# Swapping residues in a minibinder against a head-tail joining protein

The target is a head-tail joining protein from Paracoccaceae.

Target sequence: MSVFSAAMDVIFTNPAMAVEAVWTSADEAQSRPVRLIWKRPDEELSFGQAQIVAETAVADIRVLDLASPRQGDRLAIGALLYEVIGDPRRDREGLIWTMDLTPL

Starting binder: EDYAAELAEFKRILDRYDSSASASRRAAFFDSLRDGLEDYFEEDSDVLEDEPGRDFVRRLLREAERRLERARRRRRRAR

This is the structural model for those sequences.
């Protein structure tokens, strides 16, 4: 196990650091829970009349937890639903997927 | 063995979290991160058997501690 992998395990197994989400493939053929770290959108922008400007979010998921994420996949994080936009990116060691998310 | 790339990736991930959470949430996150890293890298870790590995662990802990202190400062300013 590489040192980077060990540090990521600390992050992704800590309930204060990572949250559980449900991933669903774009064709809806597969769905499963995954743990992820994400930048939560600024919730203060969407009160009252308009929820028209939502920030994109960014999520990290271990490759061990999700082997082949693709554009169009969905992530449900609590009551929030997101779609993966663009191609997910891997780190240099191939251990973490980083993906941009847009609200649905 | 050169851990510079791994450290850069670690920082990139933490920057995302550091930029998005409330000051209280950031402080709790980095407090837990520091504790978890200390626990995980305690004795018997192969990475601690040579100096490049020990140096990398020190840098990880320093980075986590730096971010924790920043989050605590911002929380105090918000009171």
């Amino acid at each position: 196990m590489s040192v980077f992998s060990a540090a990521m395990d600390v992050i992704f197994t800590n309930p204060a650091m990572a949250v559980e989400a449900v991933w669903t493939s774009a064709d809806e053929a597969q769905s499963r829970p995954v743990r992820l770290i994400w930048k939560r959108p600024d919730e203060e922008l969407s009160f009252g009349q308009a929820q028209i400007v939502a920030e994109t979010a960014v999520a990290d998921i271990r490759v061990l937890d999700l082997a082949s994420p693709r554009q169009g996949d969905r992530l449900a994080i609590g009551a929030l639903l997101y779609e993966v936009i663009g191609d997910p990116r891997r780190d240099r060691e191939g251990l973490i997927w980083t993906m941009d998310l847009t609200p649905l | 063995e050169d851990y510079a790339a791994e450290l850069a990736e670690f920082k990139r991930i933490l920057d995302r979290y550091d930029s998005s959470a409330s000051a209280s949430r950031r402080a709790a996150f980095f407090d837990s991160l520091r504790d978890g890293l200390e626990d995980y890298f305690e004795e018997d870790s192969d990475v601690l058997e040579d100096e490049p590995g020990r140096d990398f662990v020190r840098r990880l802990l320093r980075e986590a501690e730096r971010r924790l202190e920043r989050a605590r400062r911002r929380r105090r300013r918000a009171r």

The structures and binding effects described here may be plausible, but all are computed rather than measured.

## F10->I + R16->K

In the binder's first helix, F10 rests against the target's A7, M8 and I11, while R16 contacts target K39 and V58 and forms a salt bridge with D60. With both swaps, predicted affinity is higher, and this variant becomes the working design.

I10 sits against target F4 and I11. K16 keeps the salt bridge and adds a backbone hydrogen bond with K39. Isoleucine may fit the hydrophobic patch better, but this variant alone cannot separate the swaps.

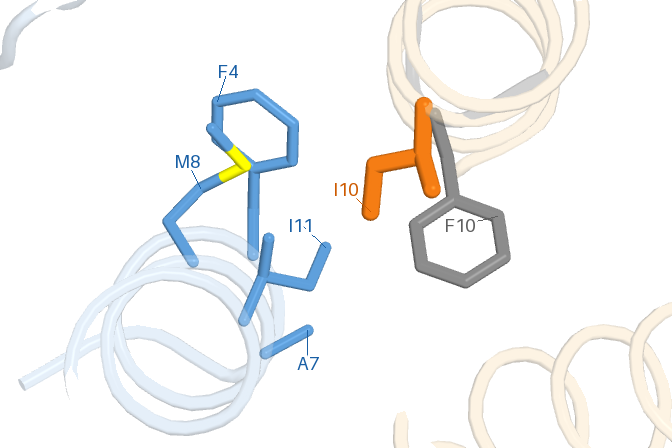
F10->I beside target F4, A7, M8 and I11, with the old side chain gray, the new one orange and target residues blue. Dashes in these pictures mark polar contacts in a single prediction; the text goes by what most predictions agree on, which may be fewer bonds.

## F29->Y

F29, in the binder's second helix, leans on target M17. Giving it a hydroxyl leaves predicted affinity about the same. Tyrosine keeps M17 and reaches A16, apparently to little benefit, so F29 stays.

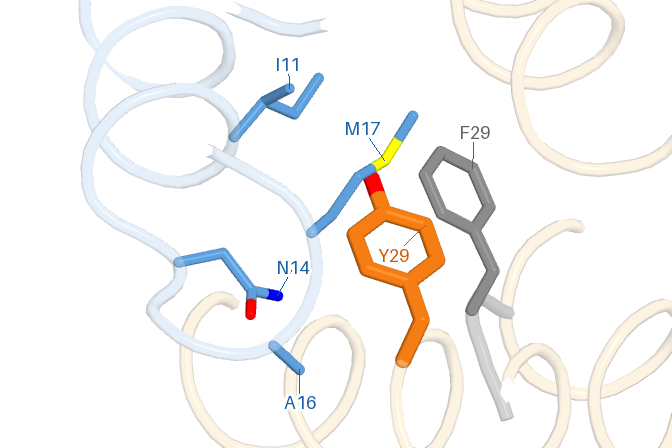
F29->Y near target I11, N14, A16 and M17.

## K16->R

Binder K16 pairs with target D60 and hydrogen-bonds to K39. When arginine returns, computed binding holds steady, and lysine is retained.

R16 trades the hydrogen bond for contact with target V58 and preserves the salt bridge. Either positive side chain seems adequate, which points to I10 as the source of the earlier gain.

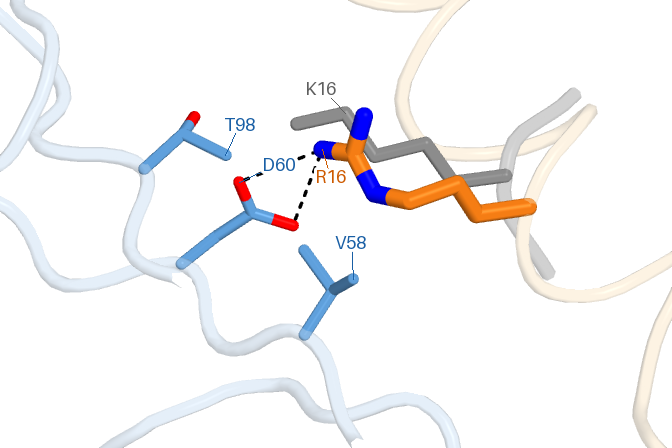
K16->R with target V58, D60 and T98.

## A21->K + Y40->L

Binder A21, in the loop after the first helix, has no lasting target contact; Y40, in the second helix, lies against target A6 and V10. The pair is expected to make little difference and is not kept.

K21 only grazes target E43 and E44. L40 covers the same residues as tyrosine, suggesting that a nonaromatic hydrophobic side chain can serve here.

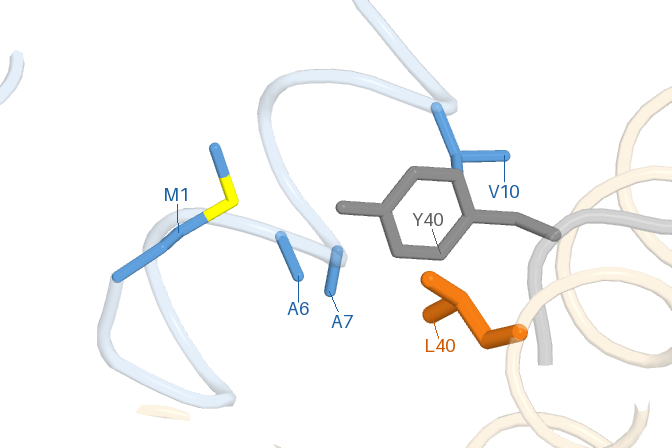
Y40->L facing target M1, A6, A7 and V10.

## K16->R + R25->N

Binder K16 bonds with target D60 and K39, and R25, in the second helix, forms a salt bridge with target E43. Predicted affinity hardly moves, so neither swap is adopted.

R16 again pairs with D60, while N25 makes no sustained contact. The lost E43 bridge probably contributes little, as is common for charge pairs exposed to water.

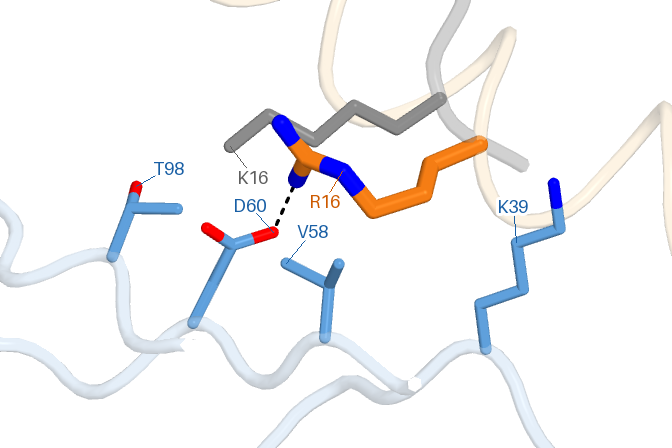
K16->R among target K39, V58, D60 and T98.

## A21->R + F41->L

The binder's loop residue A21 has no regular partner, whereas F41, in the second helix, touches target A6 and A7. Computed binding is essentially unchanged, and the working design stands.

R21 just brushes target D42, and L41 loses steady contact. Binder I10 picks up target A7, perhaps compensating for the missing ring.

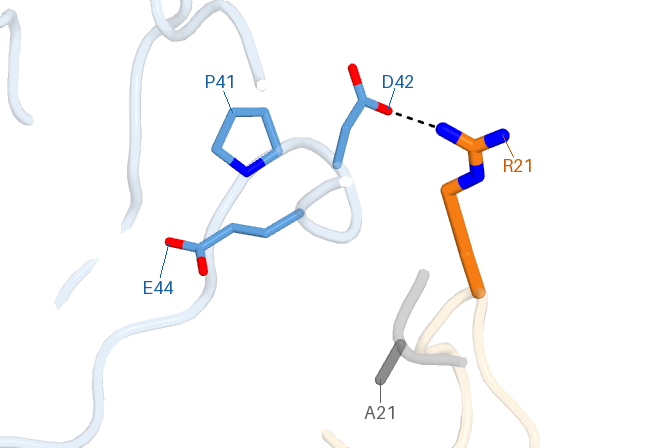
A21->R near target P41, D42 and E44.

## I10->E

Binder I10 nestles against target F4 and I11. With glutamate there, predicted affinity decreases sharply, and the swap is rejected.

The complex has no reliable predicted arrangement, so new contacts cannot be read. The likely problem is the cost of taking a carboxylate out of water and pressing it against hydrophobic side chains.

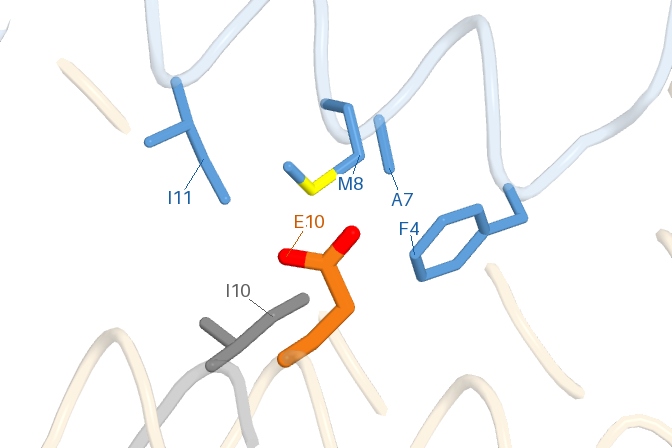
I10->E with target F4, A7, M8 and I11.

## R12->L + L48->G

R12, in the binder's first helix, has no stable target contact, and L48, in the loop after the second helix, skims target V3. Together the swaps leave predicted affinity where it was and are set aside.

L12 finds no partner and G48 remains marginal, so both probably lie outside the important contacts in this design.

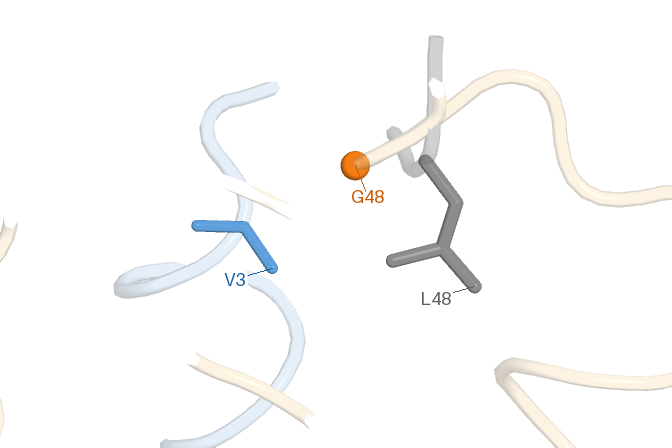
L48->G near target V3.

## S20->Y

S20, at the end of the binder's first helix, makes only faint contact with target K39 and E44. Tyrosine is expected to help greatly, and this becomes the working design.

Y20 spreads across target I37, W38, K39, V58 and D60, and hydrogen-bonds to D60. Its ring probably covers strand surface that serine cannot reach, while its hydroxyl satisfies the acidic group there.

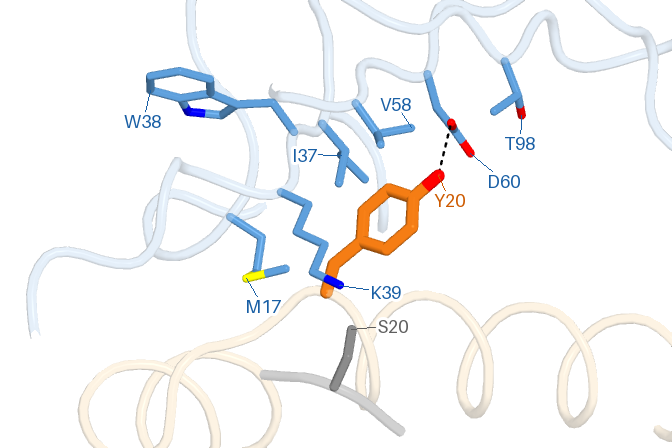
S20->Y with target M17, I37, W38, K39, V58, D60 and T98, the old binder overlaid on the new pose.

## Y20->L

Binder Y20 covers the target's strands around W38 and V58 and bonds to D60. With leucine, computed binding goes down steeply, so tyrosine stays.

L20 touches only target M17, and binder Y17 loses target I11, F12 and D60. Serine offers a hydroxyl and leucine offers hydrophobic bulk, yet neither suffices, suggesting that this site favors a long, flat side chain with a polar tip.

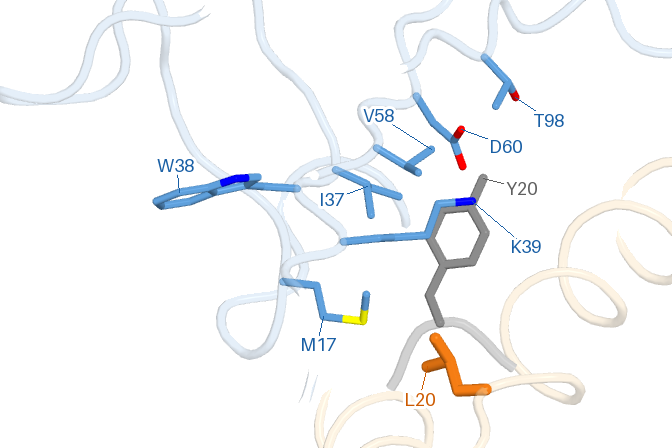
Y20->L with target M17, I37, W38, K39, V58, D60 and T98.

## S19->N

Next door in the same helix, binder S19 lightly touches target K39. Predicted affinity is similar with asparagine, which is not carried forward. N19 gets no better hold on K39, probably because this position sits at the interface's edge.

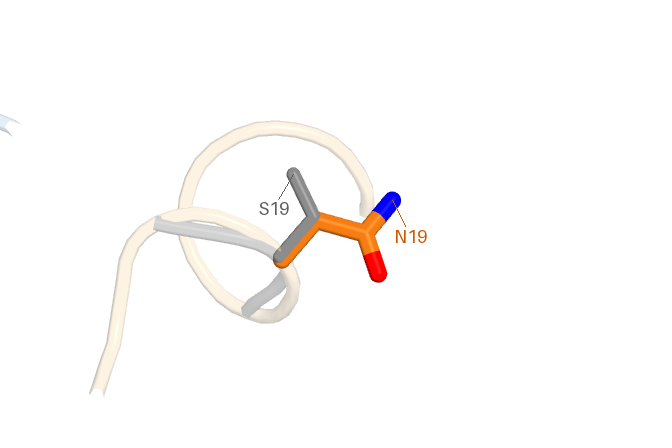
S19->N, with no target residue close enough to draw.

## E6->I

E6, early in the binder's first helix, lies against target V3 and F4. Computed binding stays level with isoleucine, and glutamate remains.

I6 meets the same residues. Glutamate may already supply that contact through its carbon chain while leaving its charge in water.

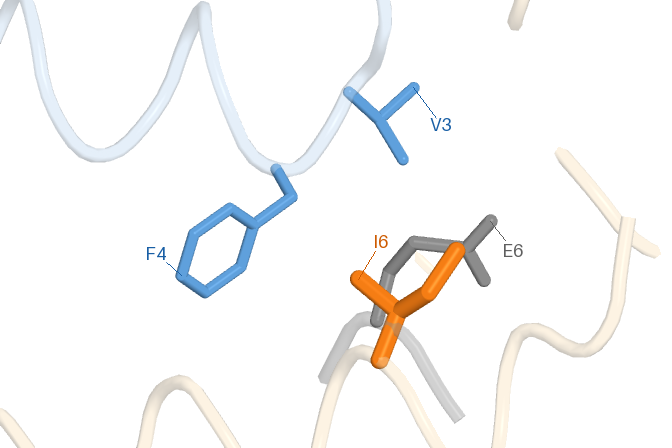
E6->I beside target V3 and F4.

## I10->M + F29->T

Binder I10 now contacts target F4 and A7. Binder F29 touches target N14 and M17, with a backbone hydrogen bond to N14. The double swap has little effect on predicted affinity and is left behind.

M10 extends to target M8 and I11, consistent with this position accepting several hydrophobic shapes. T29 retains only M17, but binder S32 gains hydrogen bonds to N14, so gains and losses may cancel.

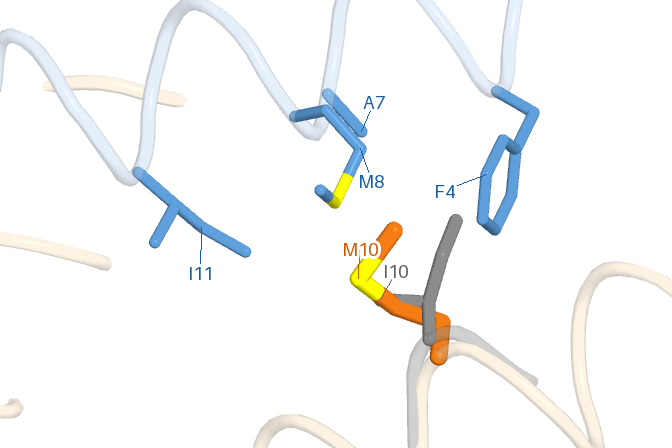
I10->M against target F4, A7, M8 and I11.

## V47->A

V47, in the loop after the binder's second helix, rests on target V3. Trimming it is expected neither to help nor to hurt, and valine is kept. A47 no longer holds the contact, which suggests that it is dispensable.

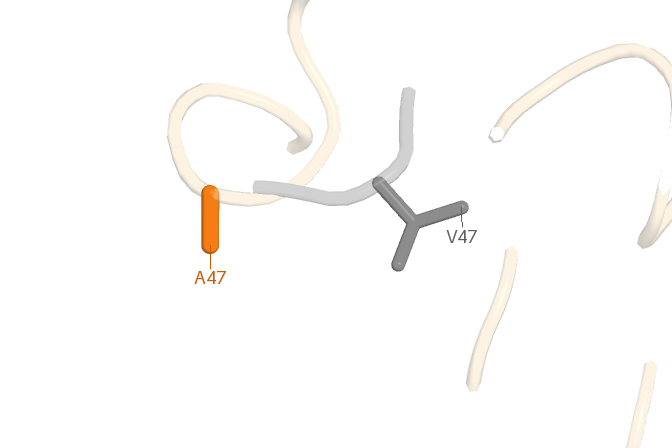
V47->A with the old binder overlaid on the new pose and no target residue close enough to draw.

## L14->N + K16->R

In the binder's first helix, L14 touches target I11, while K16 pairs with target D60 and hydrogen-bonds to T98. Predicted affinity is much lower for this variant, which is discarded.

The binder shifts, N14 has no steady partner, and R16 keeps only the salt bridge. Replacing hydrophobic leucine with polar, helix-disfavoring asparagine is the likelier cause. However, arginine was tolerated only before Y20 arrived, so neither swap is cleared.

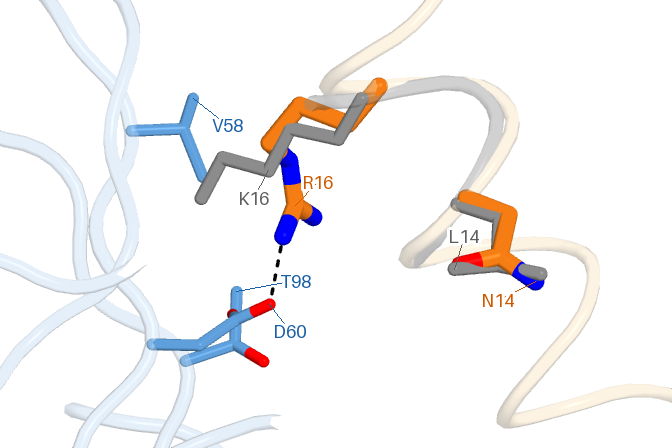
K16->R and L14->N with target V58, D60 and T98, the old binder overlaid on the new pose.

## L37->I

L37, in the binder's second helix, sits against target V10. Computed binding shows no real change with isoleucine, so leucine stays. I37 makes only glancing contact with V10, implying that a close fit here matters little.

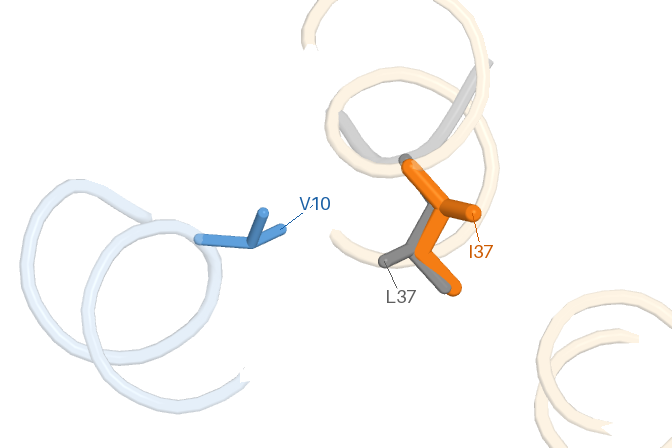
L37->I next to target V10.

## E9->F

E9, in the binder's first helix, touches target F4 and E93, with its negative charge close to the acidic D91 and E93. Predicted affinity increases with phenylalanine, giving a new working design.

F9 contacts target F4, M8, D91, E93, L95 and I96, and binder R12 gains a salt bridge with E93. The swap probably both relieves charge repulsion and fills a partly hydrophobic recess between the target's helix and loop.

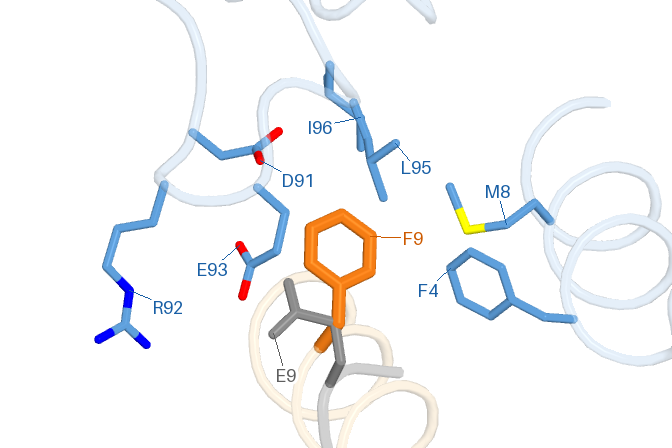
E9->F amid target F4, M8, D91, R92, E93, L95 and I96.

## G53->A + R77->A

In the binder's third helix, G53 is just within reach of target V3, and R77 has no consistent contact. Predicted affinity is much the same with two alanines, and neither is adopted.

A53 settles against V3, while A77 remains unengaged. An extra methyl group at the periphery is apparently too little to matter.

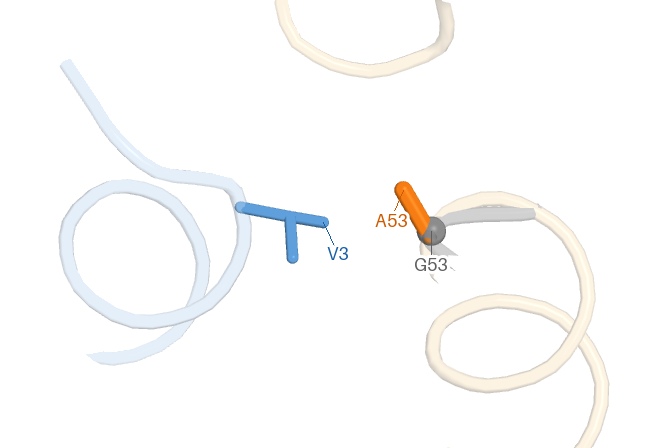
G53->A beside target V3.

## Y17->L

Y17, in the binder's first helix, touches target I11, I37 and D60 and hydrogen-bonds to D60. Leucine is expected to hurt, so tyrosine is retained.

L17 keeps only I37. As at position 20, leucine probably lacks both the reach and the hydroxyl needed to link hydrophobic surface with D60.

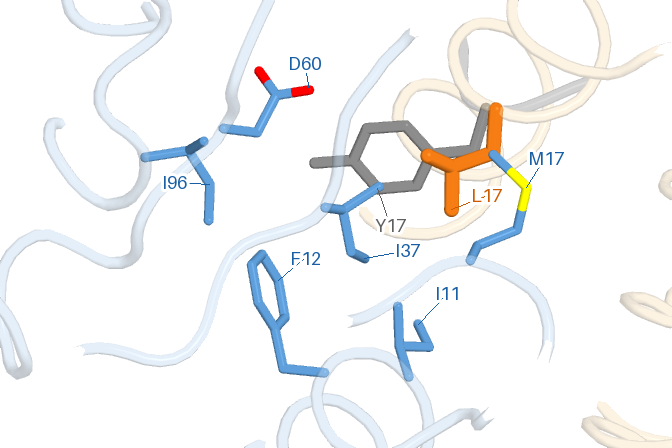
Y17->L with target I11, F12, M17, I37, D60 and I96.

## The final design

The best design carries E9->F + F10->I + R16->K + S20->Y. Its predicted affinity is far higher than the starting binder's, and its interface is modelled with confidence.

Final binder: EDYAAELAFIKRILDKYDSYASASRRAAFFDSLRDGLEDYFEEDSDVLEDEPGRDFVRRLLREAERRLERARRRRRRAR

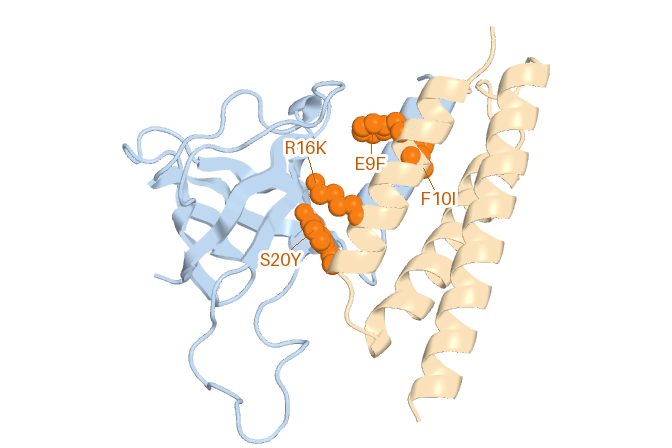
The final complex, with the target pale blue, the binder pale orange and side chains that differ from the start as orange spheres.

## What this target wants

The predictions favor an interface carried by the binder's first helix. At one end, they favor phenylalanine at position 9, reaching target M8, L95 and I96, and a hydrophobic residue such as isoleucine at 10, against target F4 and I11. At the other, they favor tyrosines at 17 and 20, covering hydrophobic surface and hydrogen-bonding to target D60. Lysine at 16 adds a salt bridge to that same aspartate, and leucine at 14 looks worth preserving.

The swaps tried in the binder's loops and other helices make little predicted difference. The choices to avoid are glutamate at 9 or 10, leucine at 17 or 20, serine at 20, and asparagine at 14 combined with arginine at 16.